# Mutating a nanobody against a cupin domain protein

The target was a cupin domain-containing protein from Hyphomicrobium sp.

Target sequence: MNIHDVSTLLDAMPVAHVTPDMSEGDAIDCMRVLGTFQGCLMGLVHFHGQTGWERHAGGDEMLFILEGETELTQLTPDGEIQKTARKGDVVQIPAGVWHSQRTLSPVKLMFLTVSEGSEGRATRPTGP

Starting nanobody, numbered sequentially along the chain: EVQLVESGGGLVQAGGSLRLSCVASGIDVDLLIPAWYRQPPGNERDWVATIIGDAERYADSVKGRFTVSRDNAKNTLYLQMNSLEPEDTATYYCWDQYRRIWGQGTLVTVSS

Every structure and binding effect here was computed, so all are plausible guesses rather than measurements.

Mutant 1. Gln97Lys put a positive charge into CDR3. The starting nanobody had no reliable pose, so Gln97 had no known partners. I'd call this a predicted loss for binding, and the start remained the current lead. The mutant's placement was also uncertain, leaving no contacts to explain the result.

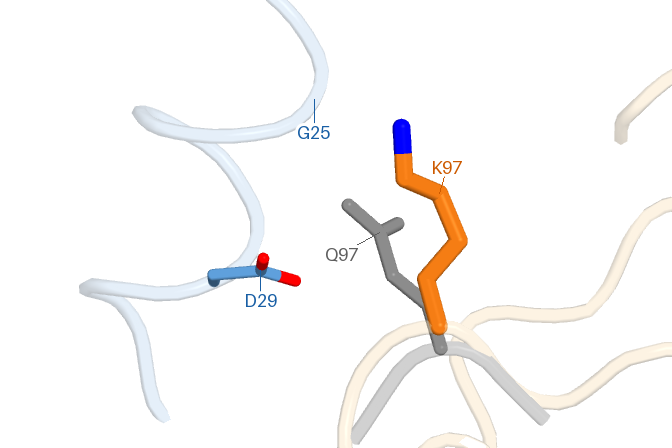
Gln97Lys near target Gly25 and Asp29, with the old binder overlaid on the new pose (old side chain gray, new orange, target blue). Each close-up shows one of several predicted models, with close polar atoms joined by dashes; the text follows the consensus of the predictions, so the two can differ.

Mutant 2. Pro34Val in CDR1, Ile52Ala in CDR2 and Tyr98Phe in CDR3 changed residues whose contacts were likewise unknown. Together they probably impaired binding, according to the prediction, and were dropped. Again no dependable pose emerged to suggest why.

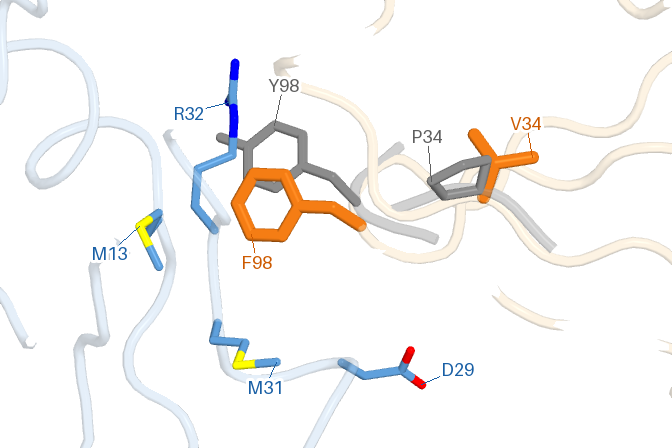
Tyr98Phe and Pro34Val with target Met13, Asp29, Met31 and Arg32, the old binder overlaid on the new pose.

Mutant 3. Ile33Val and Pro34Met in CDR1 came with Ile52Met in CDR2, still on the unplaced starting nanobody. The computed verdict was beneficial, and this became the current lead. A pose now appeared: binder Val33 rested against target Val33, and Met52 against target Ile28 and Leu41, while Met34 made no consistent contact. Nonpolar packing may have anchored the nanobody, though no single mutation could be credited.

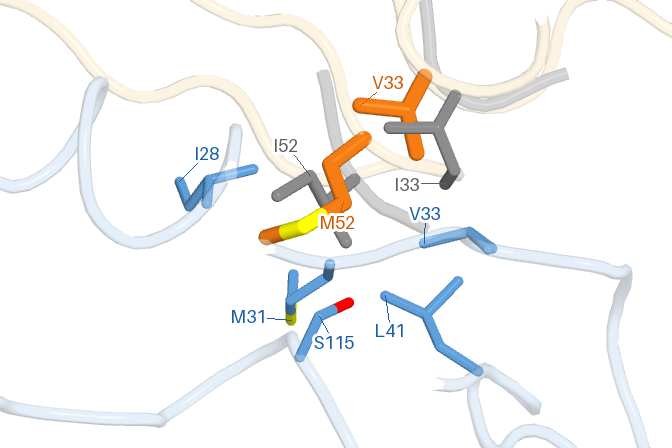
Ile52Met and Ile33Val with target Ile28, Met31, Val33, Leu41 and Ser115.

Mutant 4. Asp54Ser in CDR2 joined Gln97Lys and Tyr98Leu. Asp54 had grazed target Glu116, Gln97 had hydrogen-bonded to the backbone of target Ile28, Met31 and Val33, and Tyr98 had lain against target Arg32 and Leu34. Relative to the current lead, the mutant was predicted to bind better, and all three mutations were kept. Ser54 hydrogen-bonded to Glu116, perhaps relieving repulsion between two acids. Lys97 kept the bonds to Ile28 and Met31 and lay along all three of its old partners, while Leu98 met target Val33 and Leu34. Lysine, unhelpful in mutant 1, may have needed a settled pose, or its companions may have supplied the gain.

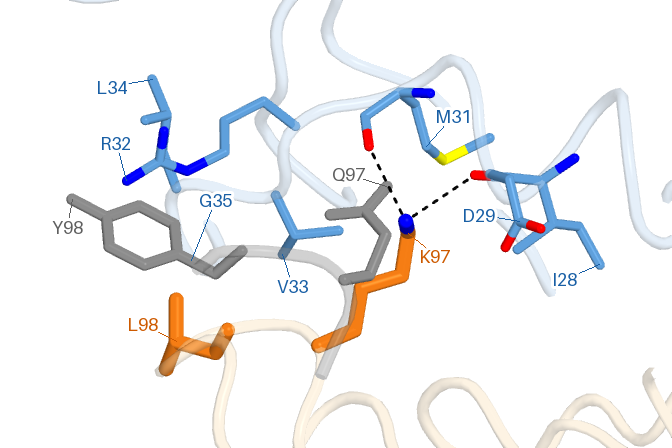
Gln97Lys and Tyr98Leu with target Ile28, Asp29 and Met31 through Gly35.

Mutant 5. Met52Asn, Leu98Glu and Arg100Tyr came next. Met52 had brushed target Ile28, Leu41 and Ser115, Leu98 had covered target Val33 and Leu34, and Arg100, in CDR3, had leaned on the like-charged target Arg32. I'd call the trio a heavy predicted loss, and it was discarded. The pose became unreliable, plausibly because polar side chains now faced two greasy patches.

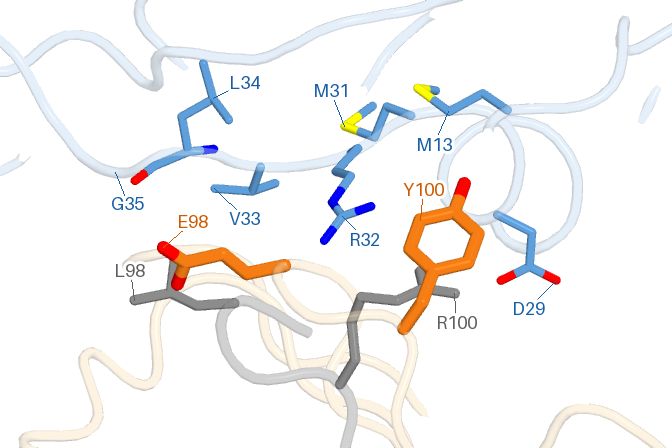
Leu98Glu and Arg100Tyr with target Met13, Asp29 and Met31 through Gly35.

Mutant 6. Ala55Thr and Arg57Tyr in CDR2 accompanied Lys97Tyr. Ala55 had touched target Ser115. Arg57 had contacted target Ile28, formed a salt bridge with target Glu24 and bonded to the target Ser118 backbone, while Lys97 had held its backbone bonds. The set made little difference to predicted binding, so the current lead stood. Thr55 only grazed Ser115, Tyr57 lay against Glu24 and Ile28, and Tyr97 hydrogen-bonded to target Asp29. New contacts may have offset the lost ones.

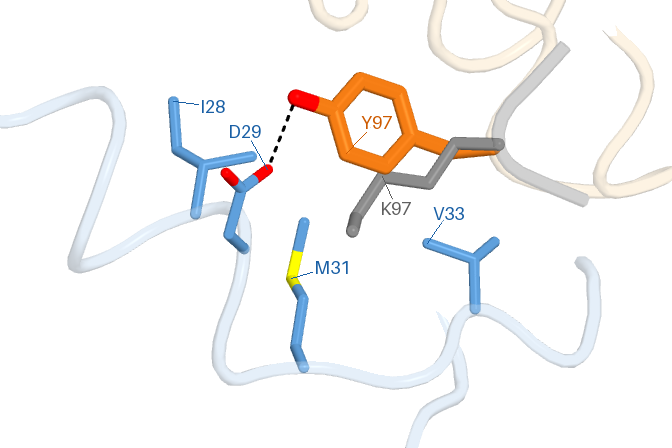
Lys97Tyr with target Ile28, Asp29, Met31 and Val33.

Mutant 7. Gly53Leu added a side chain in CDR2, where glycine had made no lasting contact. The modelled verdict was favorable, giving a new current lead. Leu53 reached target Thr36 and framework Trp47 met target Ile28, although binder Leu32 drew back from target Gly35 and Thr36. This gain belonged to a single mutation, and likely came from covering more surface or stiffening the loop.

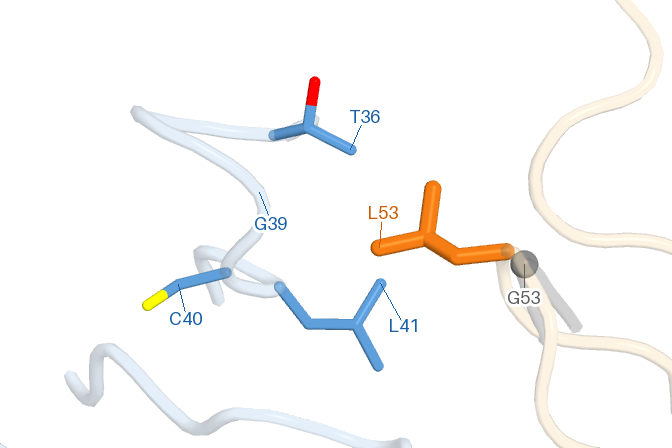
Gly53Leu with target Thr36, Gly39, Cys40 and Leu41.

Mutant 8. Thr50Ile in CDR2 was combined with Lys97His and Arg100His. Thr50 had skimmed target Ile28, Lys97 had gripped target Ile28 and Met31, and Arg100 had sat by target Arg32. Against the current lead, the mutant was expected to bind worse and was set aside. Ile50 pressed on Ile28 and His100 hydrogen-bonded to Arg32, but His97 touched only target Val33. Losing lysine's backbone bonds may have outweighed those gains.

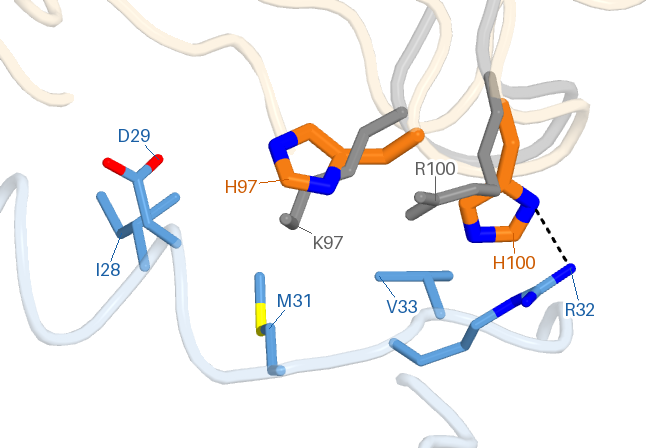
Lys97His and Arg100His with target Ile28, Asp29, Met31, Arg32 and Val33.

Mutant 9. Ala55His, Arg57Phe and Lys97Ala altered the residues facing target Ser115, Glu24 and the Ile28–Met31 backbone, respectively. I'd call this a computed setback, and it was not kept. His55 bonded to the Ser115 backbone, but Phe57 retained only Ile28, and Ala97 scarcely reached target Val33. Alanine was presumably too short to fill lysine's place and could not supply its bonds.

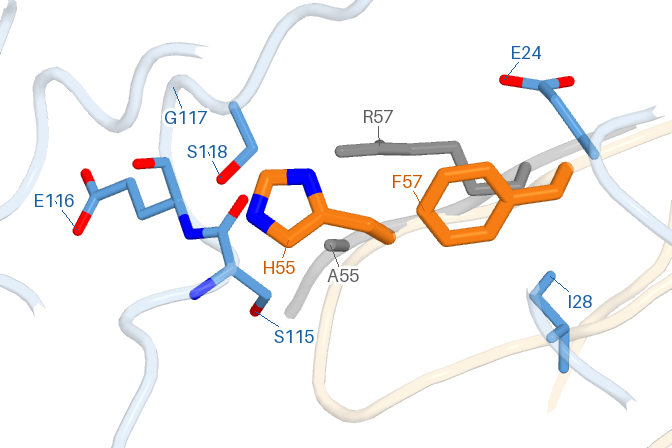
Arg57Phe and Ala55His with target Glu24, Ile28 and Ser115 through Ser118.

Mutant 10. Arg57Gln, Tyr58Asp and Leu98Ile replaced the salt-bridge partner of target Glu24, a CDR2 tyrosine grazing that same acid, and the leucine over target Val33 and Leu34. They left predicted binding about unchanged and were not adopted. Gln57 kept only target Ile28, Asp58 stayed marginal, and Ile98 moved to target Gly35. Binder Lys63 now paired with Glu24, possibly compensating for the arginine, though binder Asp60 also came close to that acid.

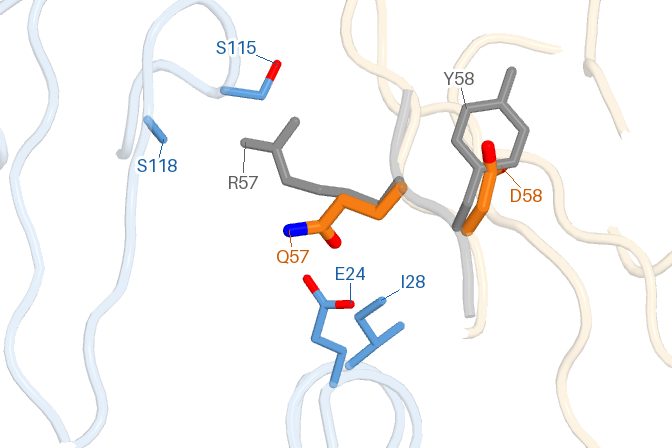
Arg57Gln and Tyr58Asp with target Glu24, Ile28, Ser115 and Ser118.

Mutant 11. Leu53Ser and Leu98Phe exchanged the leucines lying against target Thr36 and against target Val33 and Leu34. The computed verdict was strongly detrimental, so both leucines stayed. Phe98 kept the same partners, whereas Ser53 had no stable contact and binder Trp47 left target Ile28. Mutant 7 pointed to the loss of Leu53 as a likely cause, although phenylalanine might also have fitted poorly.

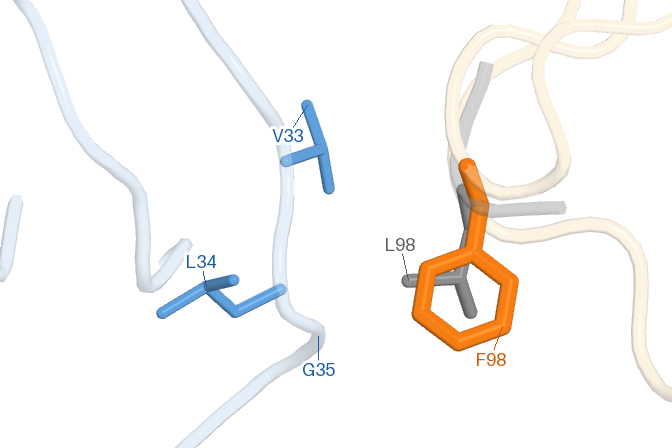
Leu98Phe with target Val33, Leu34 and Gly35.

Mutant 12. Leu32Ile in CDR1 was paired with Arg57Tyr. Leu32 had only brushed target Thr36, and Arg57 had engaged target Glu24, Ile28 and Ser118. Compared with the current lead, this mutant was predicted to bind better and replaced it. Ile32 settled against target Gly35 and Thr36, while Leu53 shifted from Thr36 to target Ser115. Tyr57 covered Glu24 and Ile28, so the salt bridge appeared dispensable. Closer packing may explain the gain, but neither mutation was tested alone.

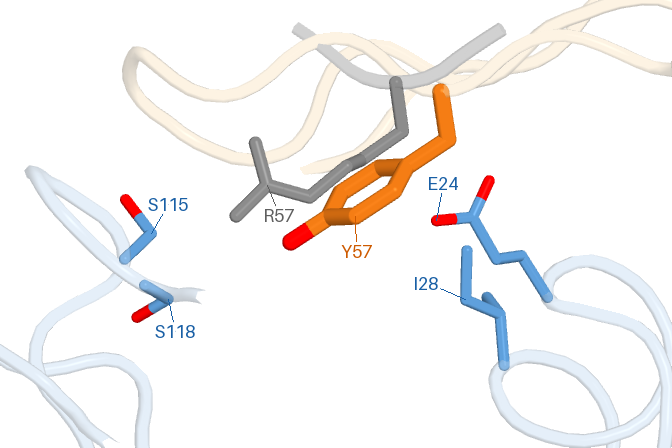
Arg57Tyr with target Glu24, Ile28, Ser115 and Ser118.

Mutant 13. Val33Asn put an amide where binder Val33 had rested against target Val33. I'd call it a large predicted loss, and it was rejected. Asn33 touched target Arg32 and Val33 and bonded to the latter's backbone, but the pose shifted. Ile32 left target Gly35 and Thr36, and Met52 left target Leu41. The new bond apparently could not replace a nonpolar contact that helped position the nanobody.

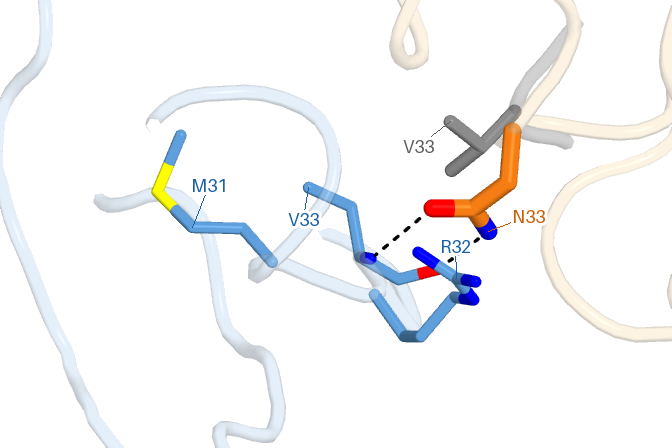
Val33Asn with target Met31, Arg32 and Val33, the old binder overlaid on the new pose.

Mutant 14. Tyr57Ile, Lys97Phe and Leu98Phe changed the residues facing target Glu24 and Ile28, the Ile28–Met31 backbone, and Val33 and Leu34, respectively. In the model they greatly impaired binding, so none was retained. Ile57 and Phe98 kept their partners, but Phe97 lost the backbone bonds, and Met52 parted from target Met31 and Leu41. Unlike the tyrosine tolerated in mutant 6, Phe97 had no hydroxyl to offer target Asp29, which may have mattered.

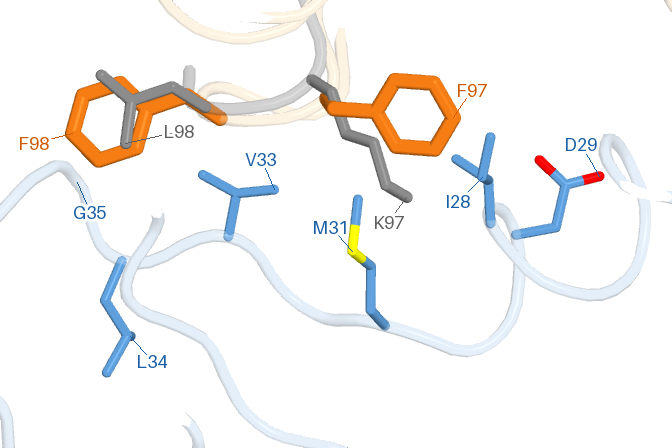
Lys97Phe and Leu98Phe with target Ile28, Asp29, Met31, Val33, Leu34 and Gly35.

Mutant 15. Leu53Gly and Lys97Arg replaced the leucine now against target Leu41 and Ser115 and the lysine bonded to target Ile28 and Met31. The predicted verdict was severely harmful, and the current lead was unchanged. Arg97 kept the Met31 bond and gained a salt bridge with target Asp29, but Gly53 hardly reached Ser115, and Met52 and Ala55 lost contacts too. Removing Leu53 probably loosened CDR2, though arginine could have shared the blame.

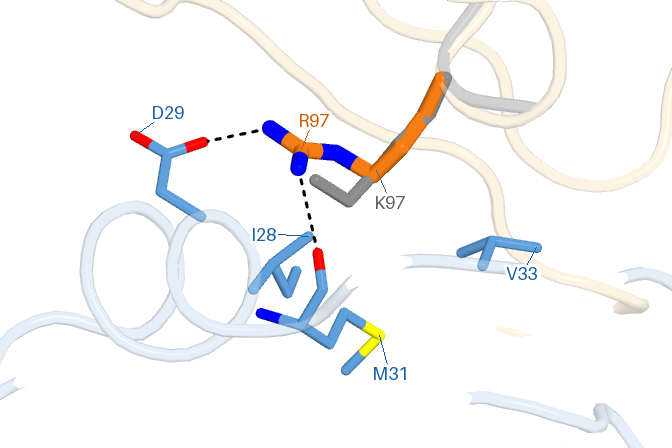
Lys97Arg with target Ile28, Asp29, Met31 and Val33.

Mutant 16. Ser54Asn, Tyr57Trp and Arg100Glu changed residues that had, respectively, skimmed target Ser115 and Glu116, covered target Glu24 and Ile28, and adjoined target Arg32. Relative to the current lead, the mutant was expected to bind far worse and was dropped. Asn54 lost contact, Trp57 extended to target Ser118, and Glu100 touched Arg32 without forming a salt bridge. Met52 lost target Met31 and its backbone bond to Ser115. The larger ring may have displaced CDR2, but the contacts did not settle the cause.

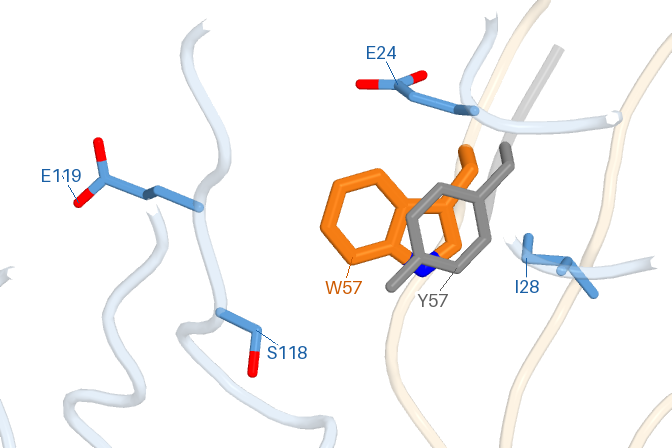
Tyr57Trp with target Glu24, Ile28, Ser118 and Glu119.

The best design was mutant 12, which accumulated the mutations of mutants 3, 4, 7 and 12. It had a confidently modelled interface and was predicted to bind far better than the start.

Final sequence: EVQLVESGGGLVQAGGSLRLSCVASGIDVDLIVMAWYRQPPGNERDWVATIMLSAEYYADSVKGRFTVSRDNAKNTLYLQMNSLEPEDTATYYCWDKLRRIWGQGTLVTVSS

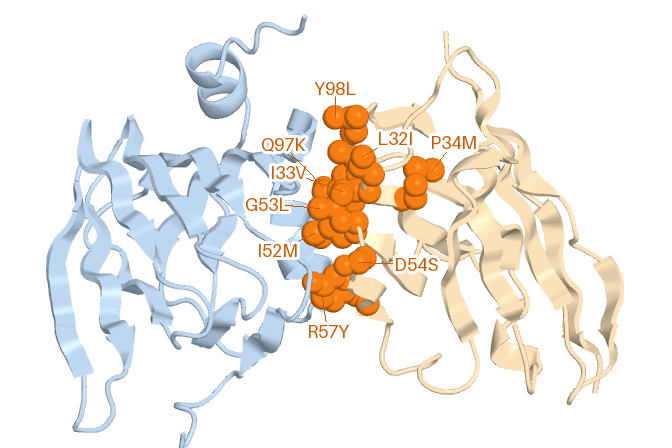
The final complex, with the target pale blue, the binder pale orange and side chains that differ from the start as orange spheres.

The predictions favored nonpolar side chains over the target's Ile28, Met31, Val33, Leu34 and Leu41. On the binder, that meant Val33, Met52, Leu53 and Leu98, with Ile32 against target Gly35 and Thr36. Single mutations gave the clearest evidence, supporting leucine over glycine at binder position 53 and valine over asparagine at 33. Position 97 appeared to want a long side chain with a hydrogen-bonding tip, such as lysine reaching the backbone of target Ile28 and Met31. Tyr57 suited target Glu24 and Ile28 without a salt bridge, while framework Tyr37 bonded to target Asp29 and Trp47 lay against target Glu24 and Gly25.

The predictions disfavored asparagine at binder position 33 and, in combination with other mutations, small residues at 53, polar replacements at 52 and 98 together, phenylalanine at 98, and alanine, histidine or phenylalanine at 97. No mutant that removed the like-charge pairing of binder Arg100 with target Arg32 came out ahead. Overall, the models favored preserving the packing of all three loops over adding an isolated hydrogen bond or salt bridge.